Mutating a minibinder against ribosomal protein bL27

The target is the bacterial large ribosomal subunit protein bL27.

Target sequence: MAHTKAGGSTRNGRDSRGQRLGIKLGDGQFCTAGSIIFRQRGTKIFPGVNAGRGNDDTIYALITGYVKFERRRNRVYASVYPTRVQNSTSAE

Starting binder sequence: SEEELEEEFERFAREVRRRYMRKLRKKGLKRELRLARRMFKARRKELEEAKKTGQLKEFRKNFKAFKKNLRRILKEQLANQ

All structures and outcomes here are computed, with no laboratory measurement behind them.

The first variant puts tyrosine in place of binder Glu46, which contacts target Ile63 and hydrogen-bonds to the Thr64 backbone, and glutamate in place of Ile73, which rests on target Gly34 and Tyr60. Engineered into the starting design, these mutations greatly loosen predicted binding. No reliable pose emerges. Burying a charge at 73 is a plausible cause, though the tyrosine may contribute.

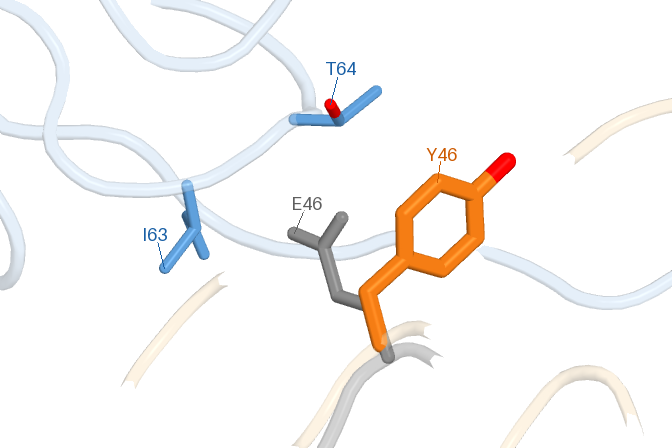
Tyrosine in place of Glu46, overlaid on the earlier pose near target Ile63 and Thr64, with the old side chain gray, the new one orange and target residues blue. Here and below, any dashes link polar atoms that lie close in one sampled model; a bond that most other predictions lack is treated as absent in the text.

Still on the starting design, histidine replaces Leu29, which grazes target Asn55, and leucine replaces Phe66, which lies against target Ala33. In this variant, predicted recognition of the target is far poorer. The binder's placement becomes uncertain; leucine may cover Ala33 less well.

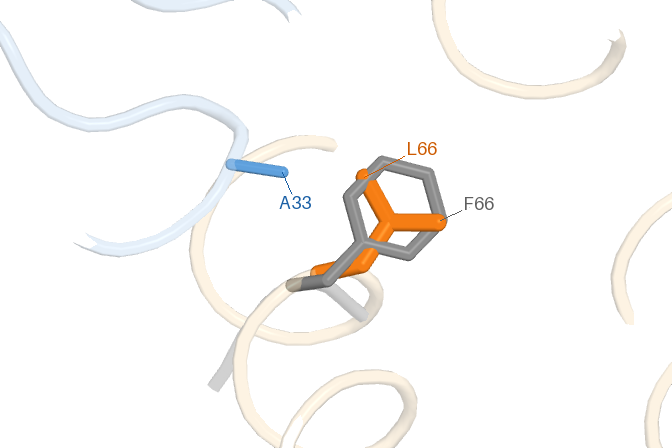
Leucine in place of Phe66, beside target Ala33.

Next comes phenylalanine in place of Leu35, which sits on target Gly52 and Tyr60, with methionine in place of Gln77, at the fringe of target Asn55, Asp56 and Tyr60. After these mutations, the binder shows a loss in predicted affinity. No dependable complex is modelled, but the ring may fit leucine's site poorly.

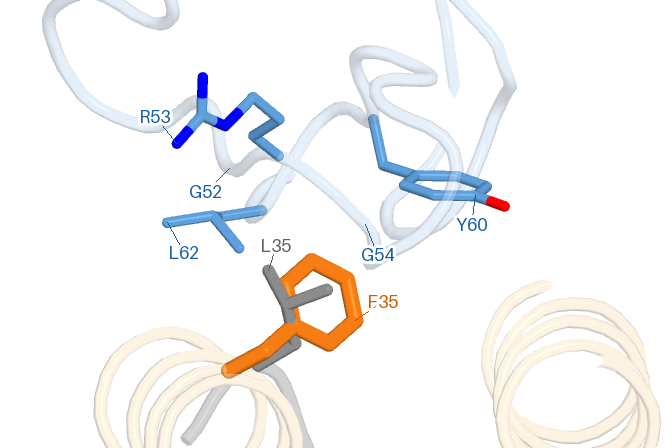
Phenylalanine in place of Leu35, among target Gly52, Tyr60 and Leu62.

Arginine in place of Ala65, which touches target Thr32, is paired with aspartate in place of Gln77, near target Asp56. Engineered into the current lead, the pair sharply weakens modelled binding. The pose is unresolved. Arginine could crowd Thr32, or aspartate could repel Asp56.

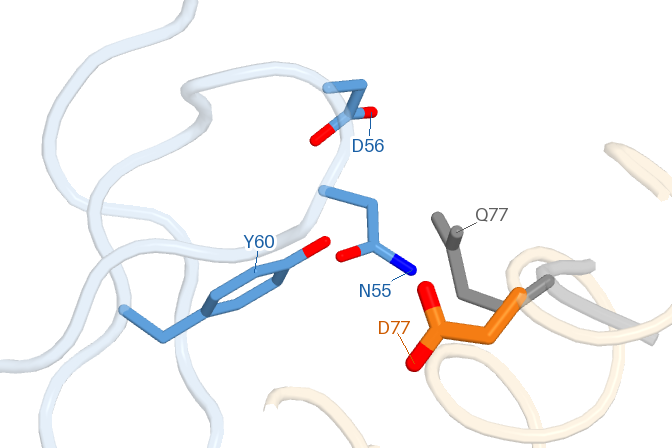
Aspartate in place of Gln77, overlaid on the earlier pose near target Asn55, Asp56 and Tyr60.

Leucine replaces Met39, which contacts target Gly34 and Leu62, and arginine replaces Asn69, which hydrogen-bonds to target Thr32 and the Ala33 backbone while touching Gly34. In this variant, computed recognition is much poorer than in the current lead. No convincing pose remains, perhaps because arginine is too long to reproduce asparagine's close-range bonds.

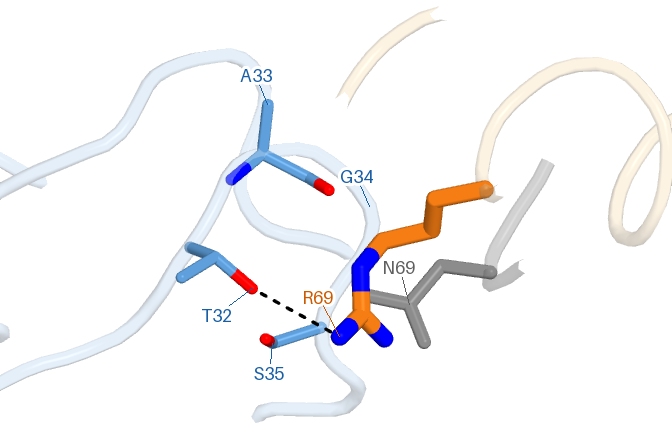
Arginine in place of Asn69, beside target Thr32, Ala33 and Gly34.

Glutamine goes in place of Arg31, which lies along target Arg53, Gly54 and Asn55, and leucine again replaces Phe66, over target Ala33. After both mutations, the binder shows a large loss in predicted affinity. Its position is uncertain. Any relief of repulsion between the two arginines seems outweighed by poorer packing at one site or both.

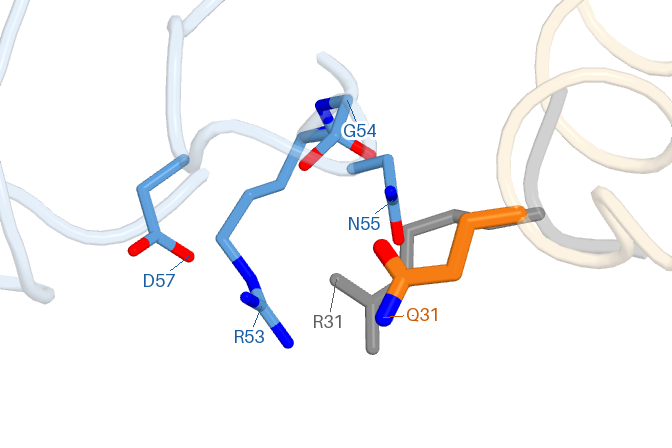
Glutamine in place of Arg31, near target Arg53, Gly54, Asn55 and Asp57.

Glutamine replaces Glu46, beside target Ile63 and Thr64, and tyrosine replaces Asn62, which touches target Thr32. Engineered into the current lead, these mutations roughly preserve predicted binding. Gln46 keeps the bond to the Thr64 backbone, suggesting that charge is dispensable here. Tyr62 reaches target Phe30, Thr32 and Thr64 without net benefit, and neither mutation is kept.

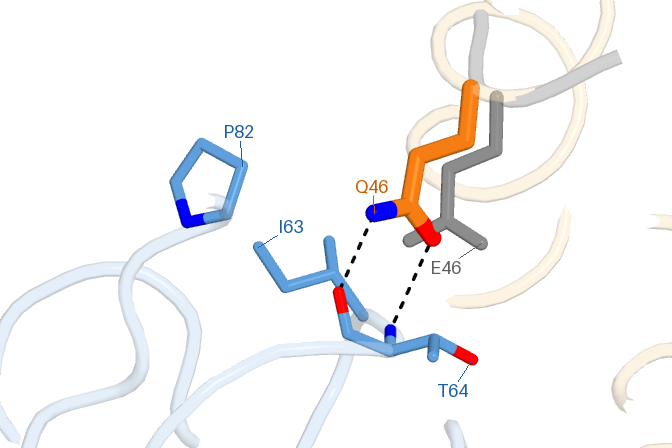
Glutamine in place of Glu46, near target Ile63, Thr64 and Pro82.

Tyrosine takes the place of Asn69, the partner of target Thr32 and Ala33, and glutamate that of Gln77, near target Asp56. In this variant, predicted recognition is far poorer. No trustworthy pose appears. A ring may crowd the target's loop, and an acid at 77 may again repel Asp56.

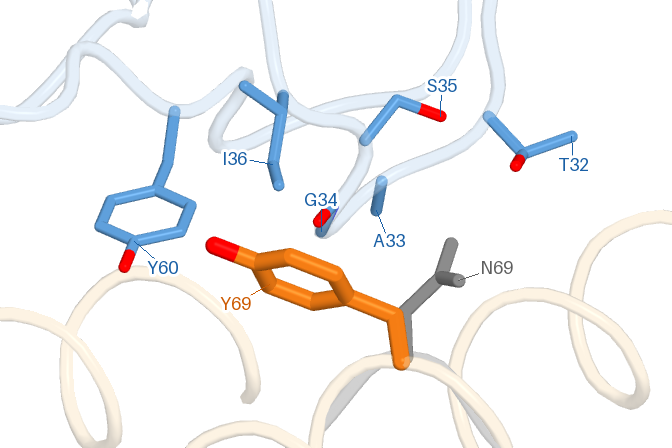
Tyrosine in place of Asn69, overlaid on the earlier pose near target Thr32, Ala33 and Gly34.

Phenylalanine replaces Met21, which has no persistent target contact, and serine replaces Glu32, which touches target Asn55 and hydrogen-bonds to its backbone. After these mutations, the binder shows a large gain in predicted affinity, and both enter the current lead. Ser32 bonds to Asn55 through its backbone and side chain. Binder Gln77 now hydrogen-bonds to target Asp56, Tyr60 and the Asn55 backbone, although Glu46 loses contact with target Ile63. The small serine may let this loop settle closer. Phe21 stays off the target, but could help indirectly.

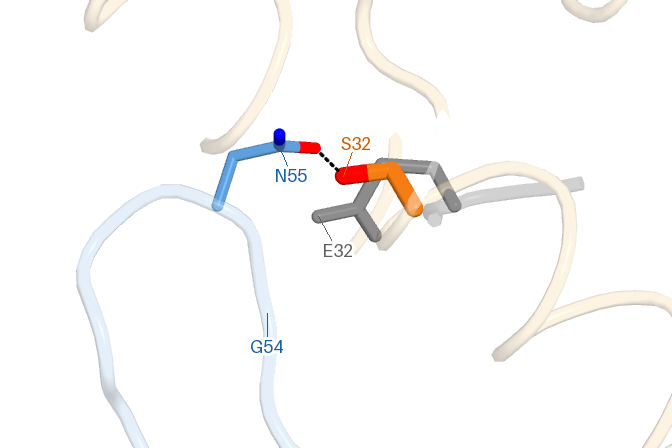
Serine in place of Glu32, beside target Gly54 and Asn55.

Isoleucine replaces Lys30, which skims target Asn55, and lysine replaces Ser32, bonded to that same residue. Engineered into the new lead, the mutations greatly loosen modelled binding. Ile30 makes no lasting contact. Lys32 still bonds to Asn55, but the bond from the binder's backbone disappears, and binder Leu29 and Arg31 lose contacts with this loop. A long side chain may hold it away.

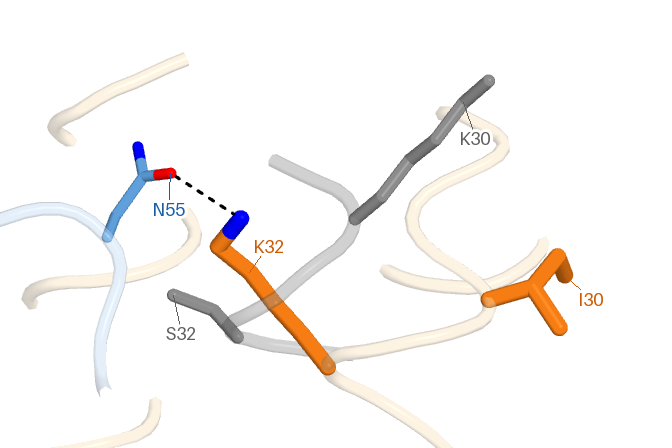
Lysine in place of Ser32 and isoleucine in place of Lys30, near target Asn55.

Histidine replaces Arg31, which in the current lead also bonds to the target's Gly54 backbone and forms a salt bridge with Asp57. Asparagine replaces Ser32, the partner of target Asn55. In this variant, computed recognition is much poorer. His31 bonds to the target's Arg53 backbone and touches Gly54, but the salt bridge is gone, and Asn32 only brushes Asn55. Either loss could account for the decline.

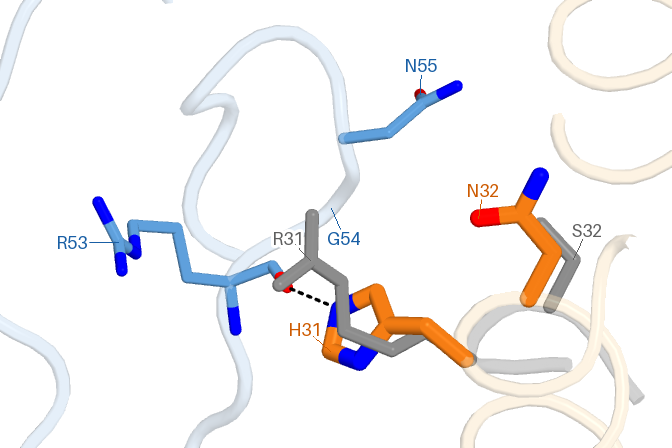
Histidine in place of Arg31 and asparagine in place of Ser32, with the old binder overlaid on the new pose near target Arg53, Gly54 and Asn55.

Leucine goes in place of Ala42, marginally touching target Leu62 and Ile63, and tryptophan in place of Ile73, on target Gly34 and Tyr60. After these mutations, predicted affinity falls steeply. Leu42 meets both its neighbors, and Trp73 hydrogen-bonds to Tyr60, but leaves Gly34. Binder Arg38 also loses target Leu62. The added bulk may disturb a close fit.

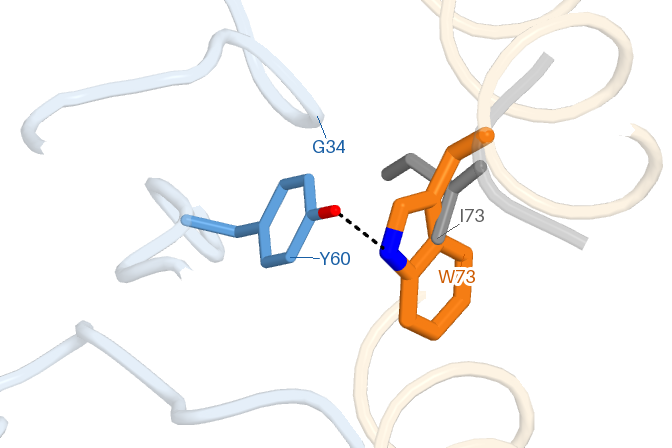
Tryptophan in place of Ile73, beside target Gly34 and Tyr60.

Phenylalanine replaces Leu35, on target Gly52 and Tyr60, and valine replaces Ile73, on target Gly34 and Tyr60. Engineered into the current lead, the pair weakens predicted binding. Phe35 adds contact with target Leu62, while Val73 keeps only Tyr60. Leaving Gly34 uncovered may cost more than the ring supplies.

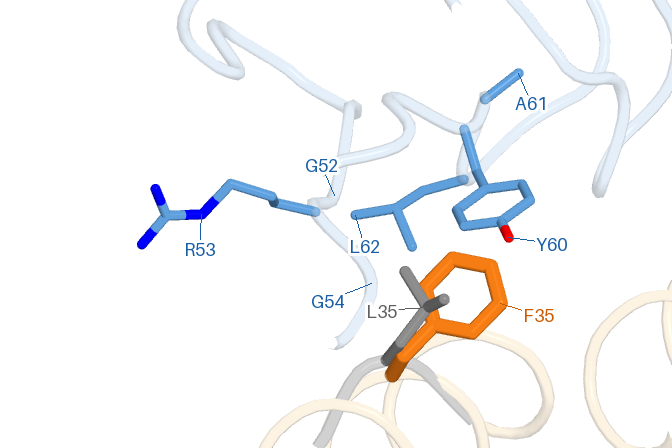
Phenylalanine in place of Leu35, near target Gly52, Tyr60 and Leu62.

Methionine replaces Phe66, against target Ala33, and lysine replaces Gln81, which has no regular target contact. In this variant, predicted recognition about equals that of the current lead, which stays unchanged. Met66 retains Ala33, binder Met39 now reaches it too, and Lys81 stays clear. Flexible methionine may adapt here better than branched leucine, though the leucine variants carry other mutations.

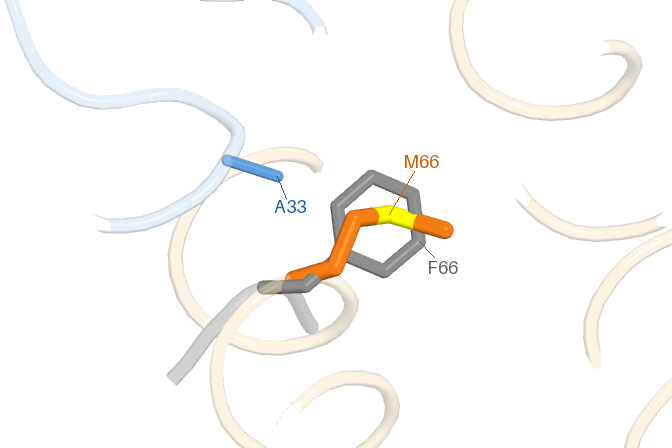
Methionine in place of Phe66, beside target Ala33.

Phenylalanine in place of Leu35, on target Gly52 and Tyr60, now comes with valine in place of Met39, which spans target Gly34, Tyr60 and Leu62. After these mutations, the binder shows a large loss in computed affinity. No reliable pose is found. Valine may be too short for this patch, compounding a poor fit at 35.

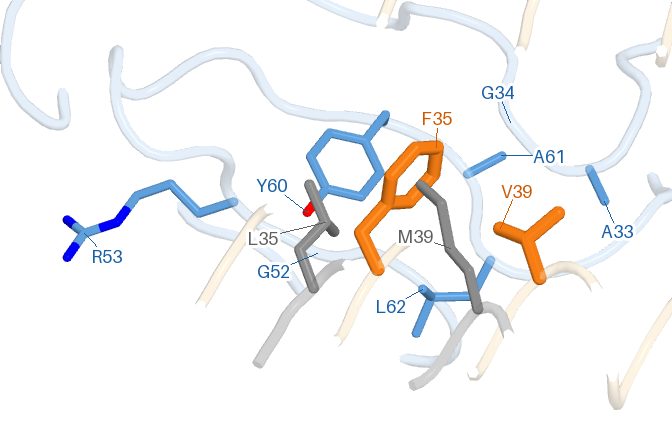
Phenylalanine in place of Leu35 and valine in place of Met39, near target Gly34, Gly52, Tyr60 and Leu62.

Asparagine replaces Arg43, which hydrogen-bonds to the target's Leu62 backbone, and methionine replaces Glu46, which bonds to the target's Thr64 backbone. Engineered into the current lead, these mutations tighten predicted binding, and both are carried forward. Asn43 keeps the Leu62 bond, while Met46 trades its predecessor's bond for contact with target Ile63. Nonpolar cover for Ile63 and a less floppy side chain at 43 could each help.

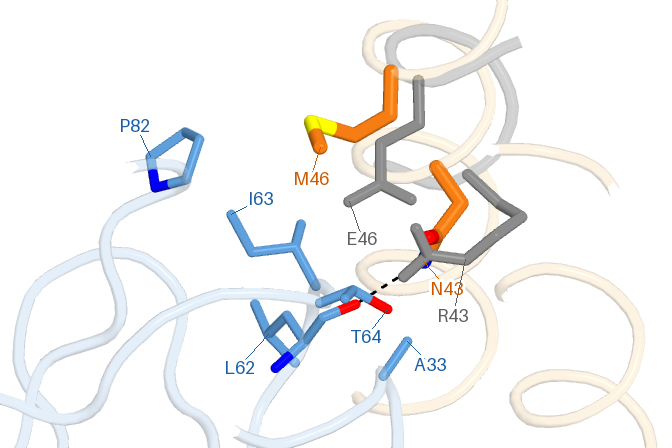
Asparagine in place of Arg43 and methionine in place of Glu46, near target Leu62, Ile63 and Thr64.

Histidine replaces Met39, on target Gly34 and Leu62, and tyrosine replaces Asn69, bonded to target Thr32 and Ala33. In this variant, predicted recognition is far poorer than in the current lead. The pose is again uncertain. Rigid rings may not fit where both original residues closely approach Gly34.

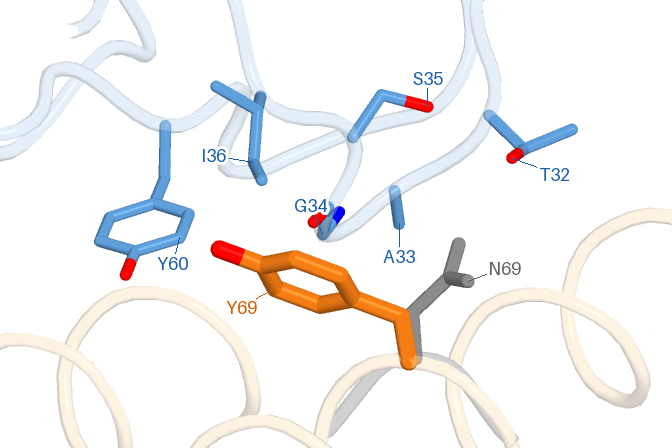
Tyrosine in place of Asn69, overlaid on the earlier pose near target Thr32, Ala33 and Gly34.

The best design carries Phe21, Ser32, Asn43 and Met46. Its predicted binding is far better than the starting design's, and its interface is modelled with confidence.

Final binder sequence: SEEELEEEFERFAREVRRRYFRKLRKKGLKRSLRLARRMFKANRKMLEEAKKTGQLKEFRKNFKAFKKNLRRILKEQLANQ

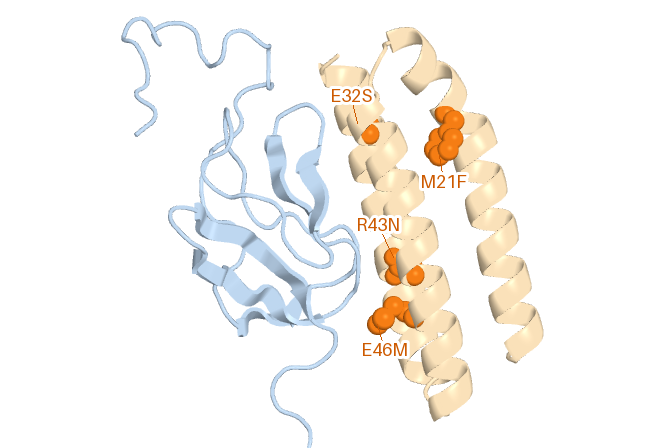
The final complex, with the target pale blue, the binder pale orange and side chains that differ from the start as orange spheres.

Because all mutations come in pairs, preferences at single positions are inferences. The predictions favor a close-fitting nonpolar center, with binder Leu35, Met39 and Ile73 covering target Gly34, Gly52, Tyr60 and Leu62. They also favor phenylalanine or methionine at binder position 66, over target Ala33, and methionine at 46, against target Ile63.

Around this center, they favor well-placed polar side chains. Binder Asn69 bonds to target Thr32 and Ala33, and Asn43 to the target's Leu62 backbone. The target's Asn55 region is held by a small serine at binder position 32, a neutral glutamine at 77, and arginine at 31 reaching target Asp57.

The predictions disfavor rings at binder positions 35, 39, 69 and 73, shorter side chains at 39 and 73, leucine at 66, anything larger than serine at 32, and acids at 73 or 77.